# Nanobody Edits on a Peptidase S26 Domain

These notes follow one nanobody as it is edited against a Peptidase S26 domain-containing protein from Robiginitomaculaceae.

Target sequence: MFEIVKVRGMSMHPTLAPGDYLILTKARSQMKNLRAGFVVVVDHPKFGIIVKRIKSRGANHIRLIGDGTTSTDSDRLGDIPLSWIKGRVRLIITPKGIRRL

Starting nanobody: QVQLQESGGGLVQAGGSLTLSCAVSGLISRFYEAGWFRQAPGKEREFVAAIRSLNGRTYYTDSVKGRFTISRDNAKNTVFLQMNSLKPEDTAVYYCAASLLSIGNPSPNEEDYDYWGQGTQVTVSS

The predicted pose of the binder on its target:
């Protein structure tokens, strides 16, 4: 039902920091209703396992952006098929507590 | 409690093959990375190979590429290291290691792995 991953990079700074843990859902309703603003884990064939915010959504794909970045990140990542999305981030576990997304 | 249990080590002639196994239990997520490190006498422990549960992608240190293959059996939660064309330089204690999946590629640094097995001796005779 839920899965957990570790944050090791700065690509989602300041929303995520190294040492945070992310709680993901793969629930069908959450995946069906993905929209701009949601944070997702993606298995990208070129860039590996990444965590990014949804910039926009089309019928069969999304566009991604990192927090604190420009449209350059979206262009570099391109259109992301929905099948590459491995979960939506719902909770962030930090040393200071748990945050909802 | 996460537990890693290695098996399959032993003595083998140069040019031979061995398969190491690592049973992984107690992880709180199906998203993990697991791998193998080795330590030869008098040397620091070094990265050998890793595999990510999410996508099955594999990573190897240069000295074993083409000779070693890491794989896993999702049903049994077991990670394997197939070692072919073994050389005396491969003689070491081999440790299974694991952690929750991290964003990006697996780290070659042992300090980024939270859980460790006890090790299994591999000895390659000339």
């Amino acid at each position: 039902m839920f899965e957990i991953v570790k944050v090791r990079g700065m690509s989602m700074h300041p929303t995520l920091a190294p040492g945070d843990y992310l709680i993901l859902t793969k629930a069908r309703s959450q995946m069906k209703n993905l929209r701009a603003g949601f944070v997702v884990v993606v298995d990208h064939p070129k860039f590996g396992i990444i965590v990014k915010r949804i910039k926009s959504r089309g019928a069969n794909h999304i566009r991604l952006i990192g927090d604190g970045t420009t449209s350059t990140d979206s262009d570099r990542l391109g259109d992301i098929p929905l099948s590459w999305i491995k979960g939506r981030v719902r909770l962030i576990i930090t040393p200071k507590g748990i945050r909802r997304l | 409690q996460v537990q890693l249990q290695e098996s399959g080590g032993g003595l083998v002639q140069a040019g031979g093959s061995l398969t190491l196994s690592c049973a992984v239990s107690g992880l709180i997520s199906r998203f993990y990375e697991a791998g193998w490190f080795r330590q030869a006498p008098g040397k620091e422990r070094e990265f050998v190979a890793a595999i990510r549960s999410l996508n099955g992608r594999t990573y190897y240190t240069d000295s074993v590429k083409g000779r070693f293959t890491i794989s896993r059996d999702n049903a049994k939660n077991t990670v394997f290291l197939q070692m072919n064309s073994l050389k005396p330089e491969d003689t070491a204690v081999y440790y299974c290691a694991a952690s929750l999946l991290s964003i990006g590629n697996p780290s070659p640094n042992e300090e980024d792995y939270d859980y460790w097995g006890q090790g299994t001796q591999v000895t390659v005779s000339s």

## The site and the starting interface

Residues are numbered sequentially along each chain, so the nanobody numbers follow no antibody scheme. The nanobody meets the target mainly on the strand E3 to V7, with target residues Y21, D43, I49, V51 and K86 close by and the loop residues R8 and H44 to G48 at the edge. The surface mixes greasy patches (I4, V5, I49) with charges: acidic E3 and D43, basic K6, R8, K26 and K86.

All three binder loops take part. In CDR1, S29 and R30 meet target E3, and F31 lies over V5 and L24. In CDR2, L54 covers I49 and K86, while N55 and R57 hold D43. In CDR3, L100, L101 and I103 cover the greasy strand residues, and D114 forms a salt bridge with K6.

Both the structures and the effects on binding given here are computed, not measured in an experiment. The reference is the best design so far, beginning with the starting nanobody.

## Trial 1: S29L/R57L/S102D

This triple edit is predicted to be very harmful, and the reference stays as it is. In the reference, binder S29 hydrogen-bonds to target E3 and to the backbone of I4, R57 forms a salt bridge with D43, and S102 hydrogen-bonds to R8. The edited design has no reliable modelled interface, so its new contacts cannot be read. One likely factor is R57L, since an uncharged leucine cannot pair with acidic D43, but the three effects are not separated.

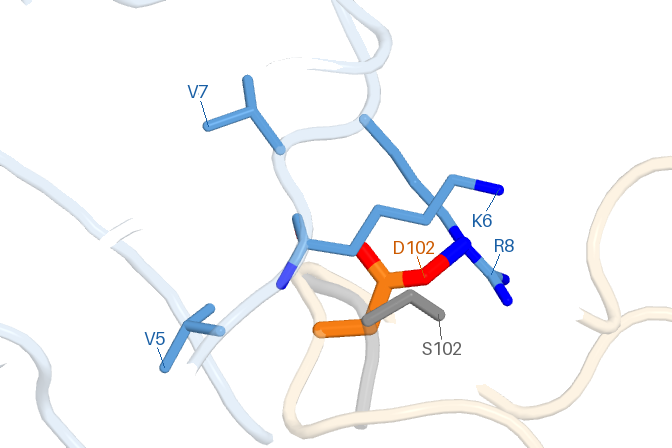
S102D in close-up, with the old side chain in gray, the new one in orange and target residues V5, K6, V7 and R8 in blue. Throughout, dashed lines are the polar contacts of just the one model drawn; a bond that most other predictions lack is treated as absent in the text.

## Trial 2: S29R/R57K/S107H

Predicted binding is sharply reduced, so the reference is kept. Binder S29 again gives up its small hydroxyl beside target E3 and I4, R57 gives up its salt bridge with D43, and S107 has only a marginal contact with R8 to lose. The model settles on no dependable interface. Lysine keeps the positive charge at 57, so loss of charge cannot be the explanation here. A possible one is size: arginine is far bulkier than the serine it replaces at 29.

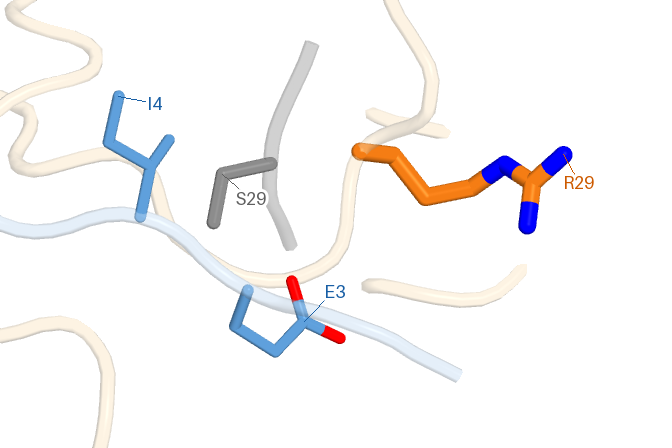
S29R laid onto the earlier design's pose, with target residues E3 and I4.

## Trial 3: L100P

The single edit L100P comes out behind in the prediction, by a plain margin, and is not kept. Binder L100 packs against target I4, K6 and Y21; P100 still reaches I4 and Y21 but loses K6. Elsewhere F31 loses V5, L54 loses I49, and N55 loses its packing on D43. There are gains too, including a salt bridge from D112 to R8, but they do not make up the difference. Proline's smaller side chain probably covers less of the target than leucine's.

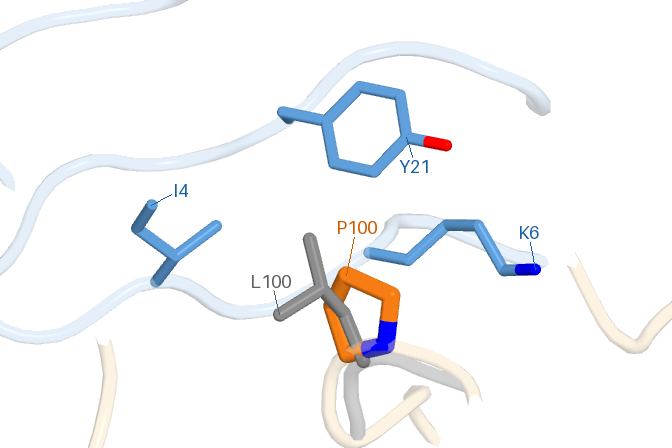
L100P in close-up, with target residues I4, K6 and Y21.

## Trial 4: S29E/R30N/D112T

Together these edits are predicted to weaken binding greatly, and the reference is unchanged. Before the edits, binder S29 and R30 both engage target E3, R30 through a salt bridge and a backbone hydrogen bond, while D112 packs against R8. No trustworthy interface is modelled afterwards. S29E sets an acid near acidic E3, so repulsion between like charges may contribute, though the trial cannot say how much each edit matters.

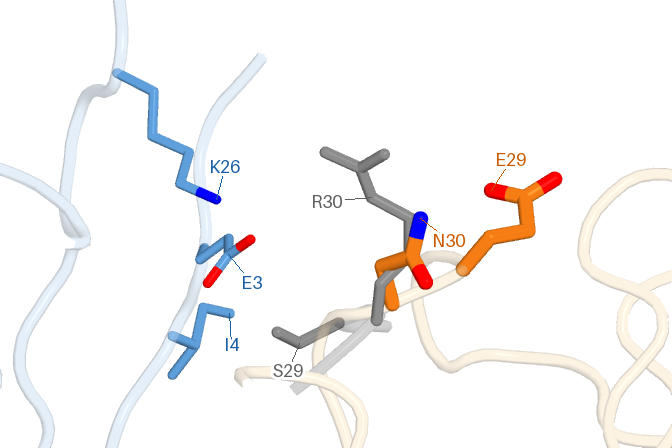
R30N and S29E in close-up, with target residues E3, I4 and K26.

## Trial 5: S29A/G104D/D114G

The prediction for this set is much poorer binding, and none of it is carried forward. Binder S29 loses the hydroxyl that bonds to target E3 and to the backbone of I4. G104 pairs with I49 backbone to backbone, and D114 holds K6 in a salt bridge. The edited interface cannot be modelled with confidence. Glycine has no charge to offer K6, which may be part of the cost, but the edits are not tested apart.

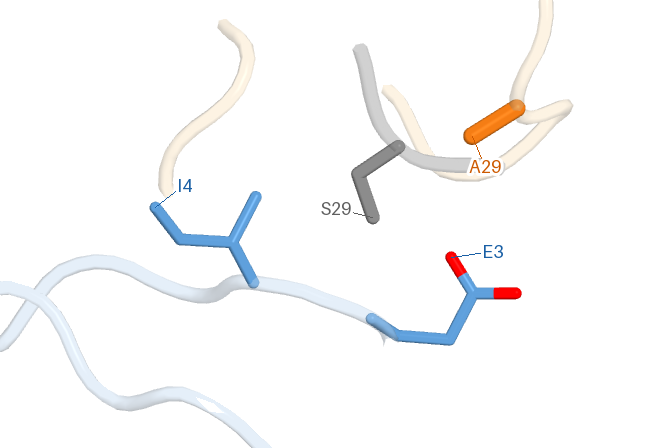
S29A laid onto the earlier design's pose, with target residues E3 and I4.

## Trial 6: R30S

R30S is predicted to improve binding by a clear margin, and it becomes part of the reference. Binder R30 has a salt bridge with target E3 but also sits close to K26, which carries the same positive charge. S30 gives up the salt bridge, keeps the backbone hydrogen bond to E3 and adds one from its own side chain. L54 also gains packing on D43. Relief from the repulsion near K26 may outweigh the lost salt bridge. R30N also removes this charge, but it was tried only alongside two other edits.

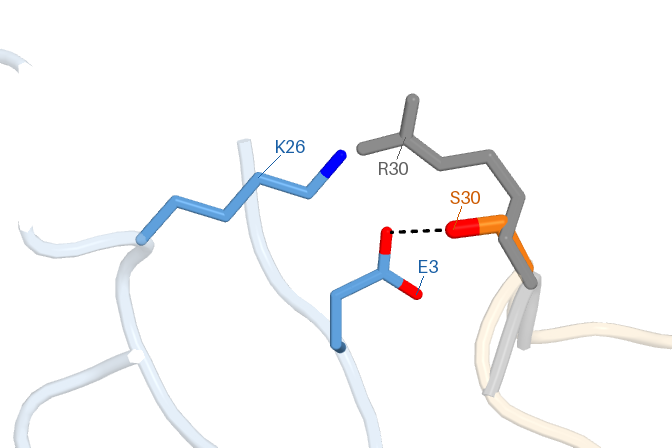
R30S in close-up, with target residues E3 and K26.

## Trial 7: S102T

With S102T, predicted binding is essentially unchanged, so the reference remains the design with R30S. Binder S102 packs against target R8; T102 packs against both R8 and K6, while nearby S99 loses its hydrogen bond to K6. Threonine is only slightly larger than serine and keeps the hydroxyl, which may be why so little changes.

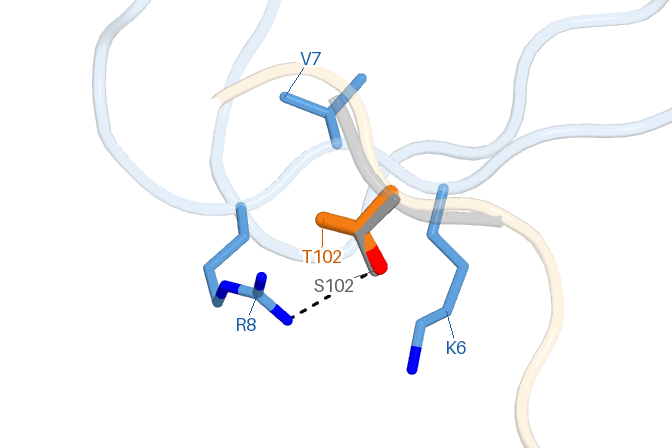
S102T in close-up, with target residues K6, V7 and R8.

## Trial 8: F31N

On its own, F31N is predicted to be strongly harmful, and it is not kept. Binder F31 packs against target E3, V5, L24 and K26. N31 replaces all of that with one side-chain hydrogen bond to E3. S29 also loses its contacts with I4, and S30 its backbone hydrogen bond to E3, while I103 gains packing on V7 and a backbone hydrogen bond to R8. Small, polar asparagine probably cannot replace the greasy cover of phenylalanine by itself.

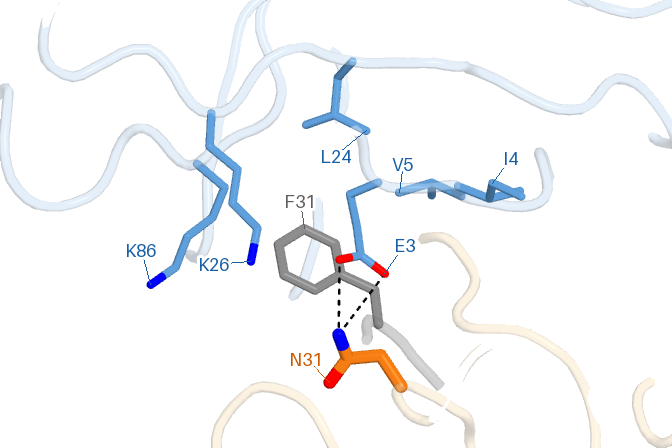
F31N in close-up, with target residues E3, I4, V5, L24, K26 and K86.

## Trial 9: F31N/E33D/E111K

This combination comes out clearly ahead in the prediction, and all three edits join R30S in the reference. The contacts at binder position 31 change just as they do with F31N alone: packing on target V5, L24 and K26 goes, and a hydrogen bond to E3 appears. S102 now also packs on K6. Positions 33 and 111 have no steady contact with the target before or after, so the contacts do not explain the gain. Comparison with F31N alone shows that E33D, E111K or the two together reverse the result, but not which.

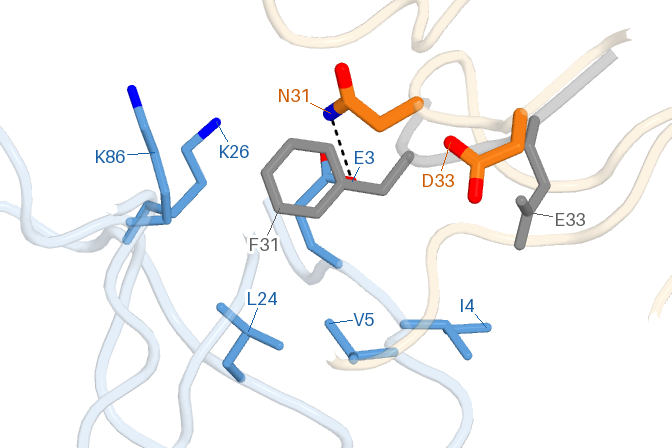
F31N and E33D in close-up, with target residues E3, I4, V5, L24, K26 and K86.

## Trial 10: R52S

R52S is predicted to weaken binding severely, and the reference stands. Binder R52 has only a glancing contact with target G48 and I49, and with S52 the modelled interface is no longer dependable. Serine is much shorter and carries no charge, so it may lose even that touch. Still, so slight a contact does not account for so large an effect.

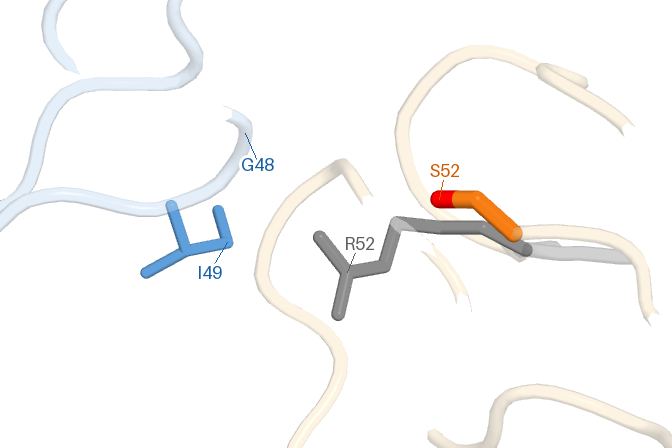
R52S laid onto the earlier design's pose, with target residues G48 and I49.

## Trial 11: R52M/S102W/D114Q

The three edits together are predicted to be very harmful, and none is retained. Binder R52 lies at the edge of target I49, S102 packs on K6, and D114 forms a salt bridge with K6. No clear interface emerges for the edited design. Glutamine is polar but uncharged, so it cannot keep that salt bridge, a plausible part of the loss. Methionine at 52 and the much larger tryptophan at 102 may matter as well.

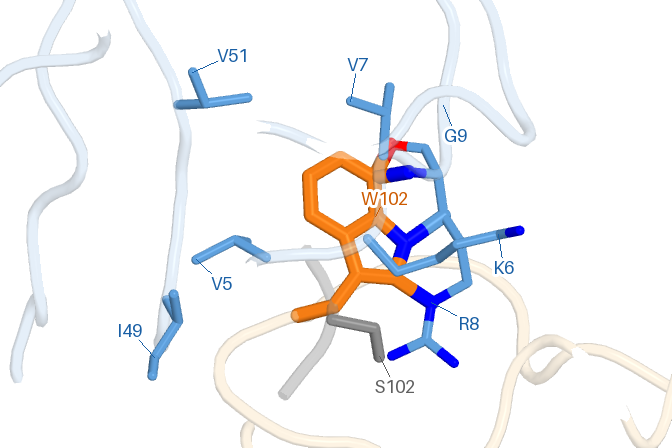
S102W in close-up, with target residues V5, K6, V7, R8, G9, I49 and V51.

## Trial 12: N31Y/R52G/S107D

Predicted binding falls steeply, and the reference holds. Binder N31 hydrogen-bonds to target E3, R52 lightly touches G48 and I49, and S107 sits at the margin of R8. The model gives no firm interface to compare. Glycine leaves no side chain at 52, and since R52S is harmful alone, losing this arginine may well contribute. An acid at 107 might be expected to suit basic R8, so charge there does not explain the result.

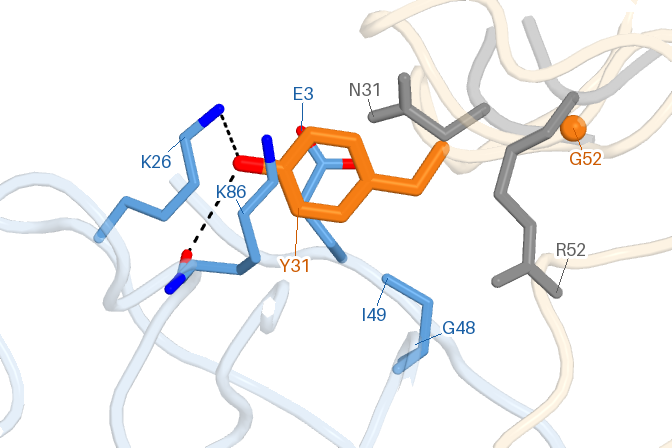
N31Y and R52G in close-up, with target residues E3, K26, G48, I49 and K86.

## Trial 13: L101D

L101D, a single edit, is predicted to impair binding drastically, and it is dropped. Binder L101 packs between target V5 and I49, and its backbone pairs with that of K6. With D101, no convincing interface is modelled. Here the cause can be placed at one position: a charged aspartate is probably a poor match for two greasy target residues.

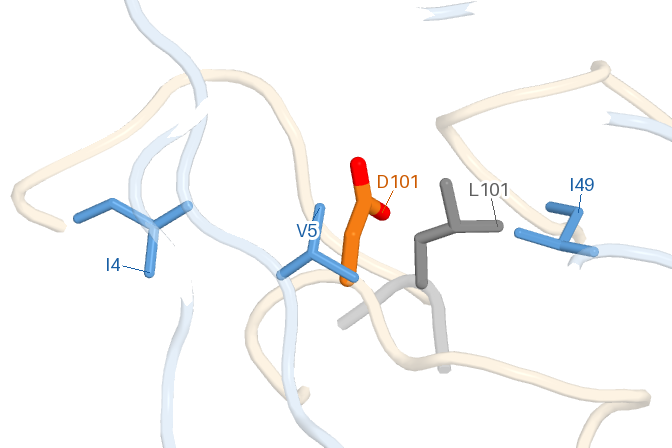
L101D in close-up, with target residues I4, V5 and I49.

## Trial 14: S53T/L100F/S102T

The set is predicted to strengthen binding by a clear margin, and all three edits enter the reference. Binder L100 packs on target Y21 alone in the previous reference; F100 covers both I4 and Y21. T102 packs on R8 where S102 packed on K6, and position 53 has no steady target contact either way. S29 regains its contacts with I4, and S30 pairs with F2 backbone to backbone. The larger aromatic ring at 100 may help, but the trial does not isolate it.

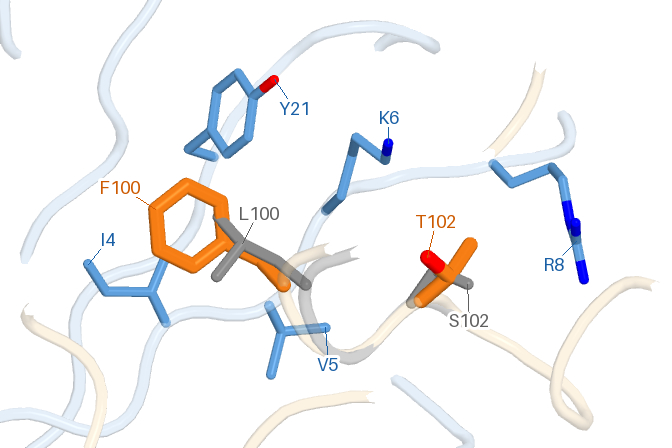
S102T and L100F in close-up, with target residues I4, V5, K6, R8 and Y21.

## Trial 15: L54R/N55Y/F100V

This trio is predicted to be markedly harmful, so the reference does not move. Binder L54 packs on target D43 and K86, but R54 holds neither. Y55 loses the hydrogen bond to D43 and gains one to E3, with broad packing around it. V100 still touches I4 and Y21. In CDR1, S29 loses its hydrogen bond to the I4 backbone and N31 its backbone hydrogen bond to E3. Arginine at 54 may be repelled by K86, which has the same charge.

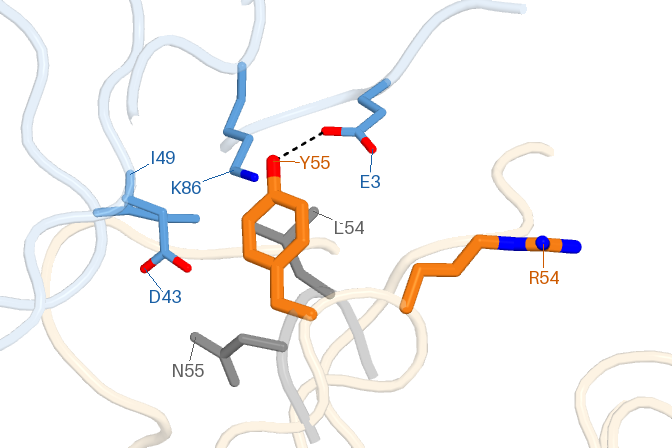
N55Y and L54R in close-up, with target residues E3, D43, I49 and K86.

## Trial 16: N31K/R52Y/L54H

As a group, these edits come out far behind in the prediction, and the reference is untouched. Binder N31 bonds to target E3 through both backbone and side chain, R52 packs on I49, and L54 packs on D43 and K86. The edited interface cannot be modelled reliably. Lysine could in principle pair with acidic E3, so charge at 31 is no ready explanation. Swapping greasy leucine for more polar histidine may cost packing at 54.

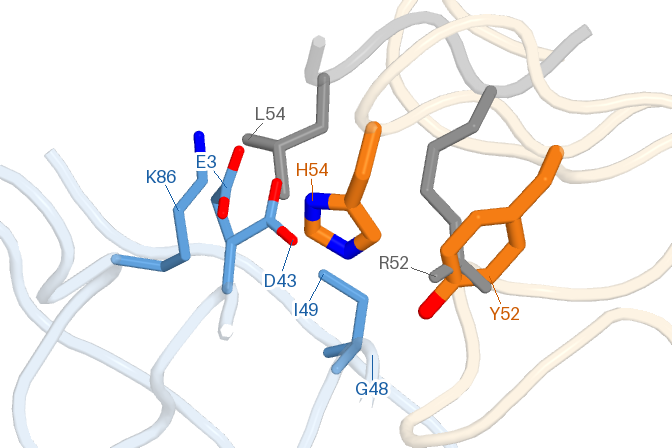
L54H and R52Y in close-up, with target residues E3, D43, G48, I49 and K86.

## Trial 17: S29D/S30D/R57Y

Predicted binding is heavily reduced, and the edits are set aside. Binder D29 keeps a side-chain hydrogen bond to the backbone of target I4 but now lies near E3, an acid like itself. D30 loses the backbone pairing with F2. Y57 loses the salt bridge with D43 and the hydrogen bonds to the backbones of H44 and P45. New contacts from I103 and S107 to R8 do not compensate. Acid beside acid at E3 is one likely cost, and the lost salt bridge may be another.

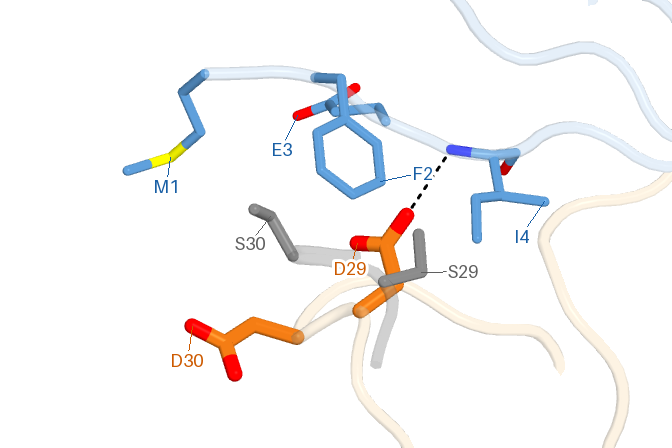
S29D and S30D in close-up, with target residues M1, F2, E3 and I4.

## The best design

The best design overall is the reference from trial 14. It carries R30S, F31N, E33D, S53T, L100F, S102T and E111K, and it is predicted to bind far more strongly than the starting nanobody.

Final nanobody: QVQLQESGGGLVQAGGSLTLSCAVSGLISSNYDAGWFRQAPGKEREFVAAIRTLNGRTYYTDSVKGRFTISRDNAKNTVFLQMNSLKPEDTAVYYCAASFLTIGNPSPNEKDYDYWGQGTQVTVSS

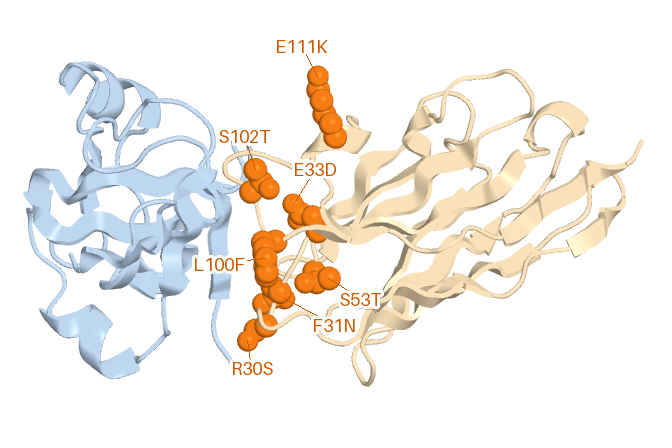
The whole final complex, target in pale blue and binder in pale orange, with the side chains that differ from the start as orange spheres.

## What this target wants from a binder

The predictions favor a greasy centre in CDR3. Binder position 101 needs a greasy side chain against target V5 and I49, and aspartate there is harmful by itself. Position 100 also suits a greasy residue: proline is a step back, and phenylalanine appears in a favorable set, though its own share is unknown. I103 and G104 add backbone pairing with K6 and I49. Position 102 accepts serine or threonine.

Around that centre, charges should be matched. D114 faces K6, and both sets that remove its acid do badly. R57 faces D43, and leucine, lysine and tyrosine all sit in failing sets, so arginine is the safer choice, although none was tested alone. R52 is worth keeping: its loss is harmful alone, for reasons the contacts leave unclear. L54 and N55 are also best left in place, on the weaker evidence of combined edits.

In CDR1, a small polar residue at 29 looks prudent, since every replacement falls in a failing set, and serine at 30 is favored over arginine. Asparagine at 31 is favored only in the company of E33D and E111K.

What to avoid follows from the same surface: a charge against V5 and I49, probably extra acids near E3, and probably extra positive charge near K26 or K86.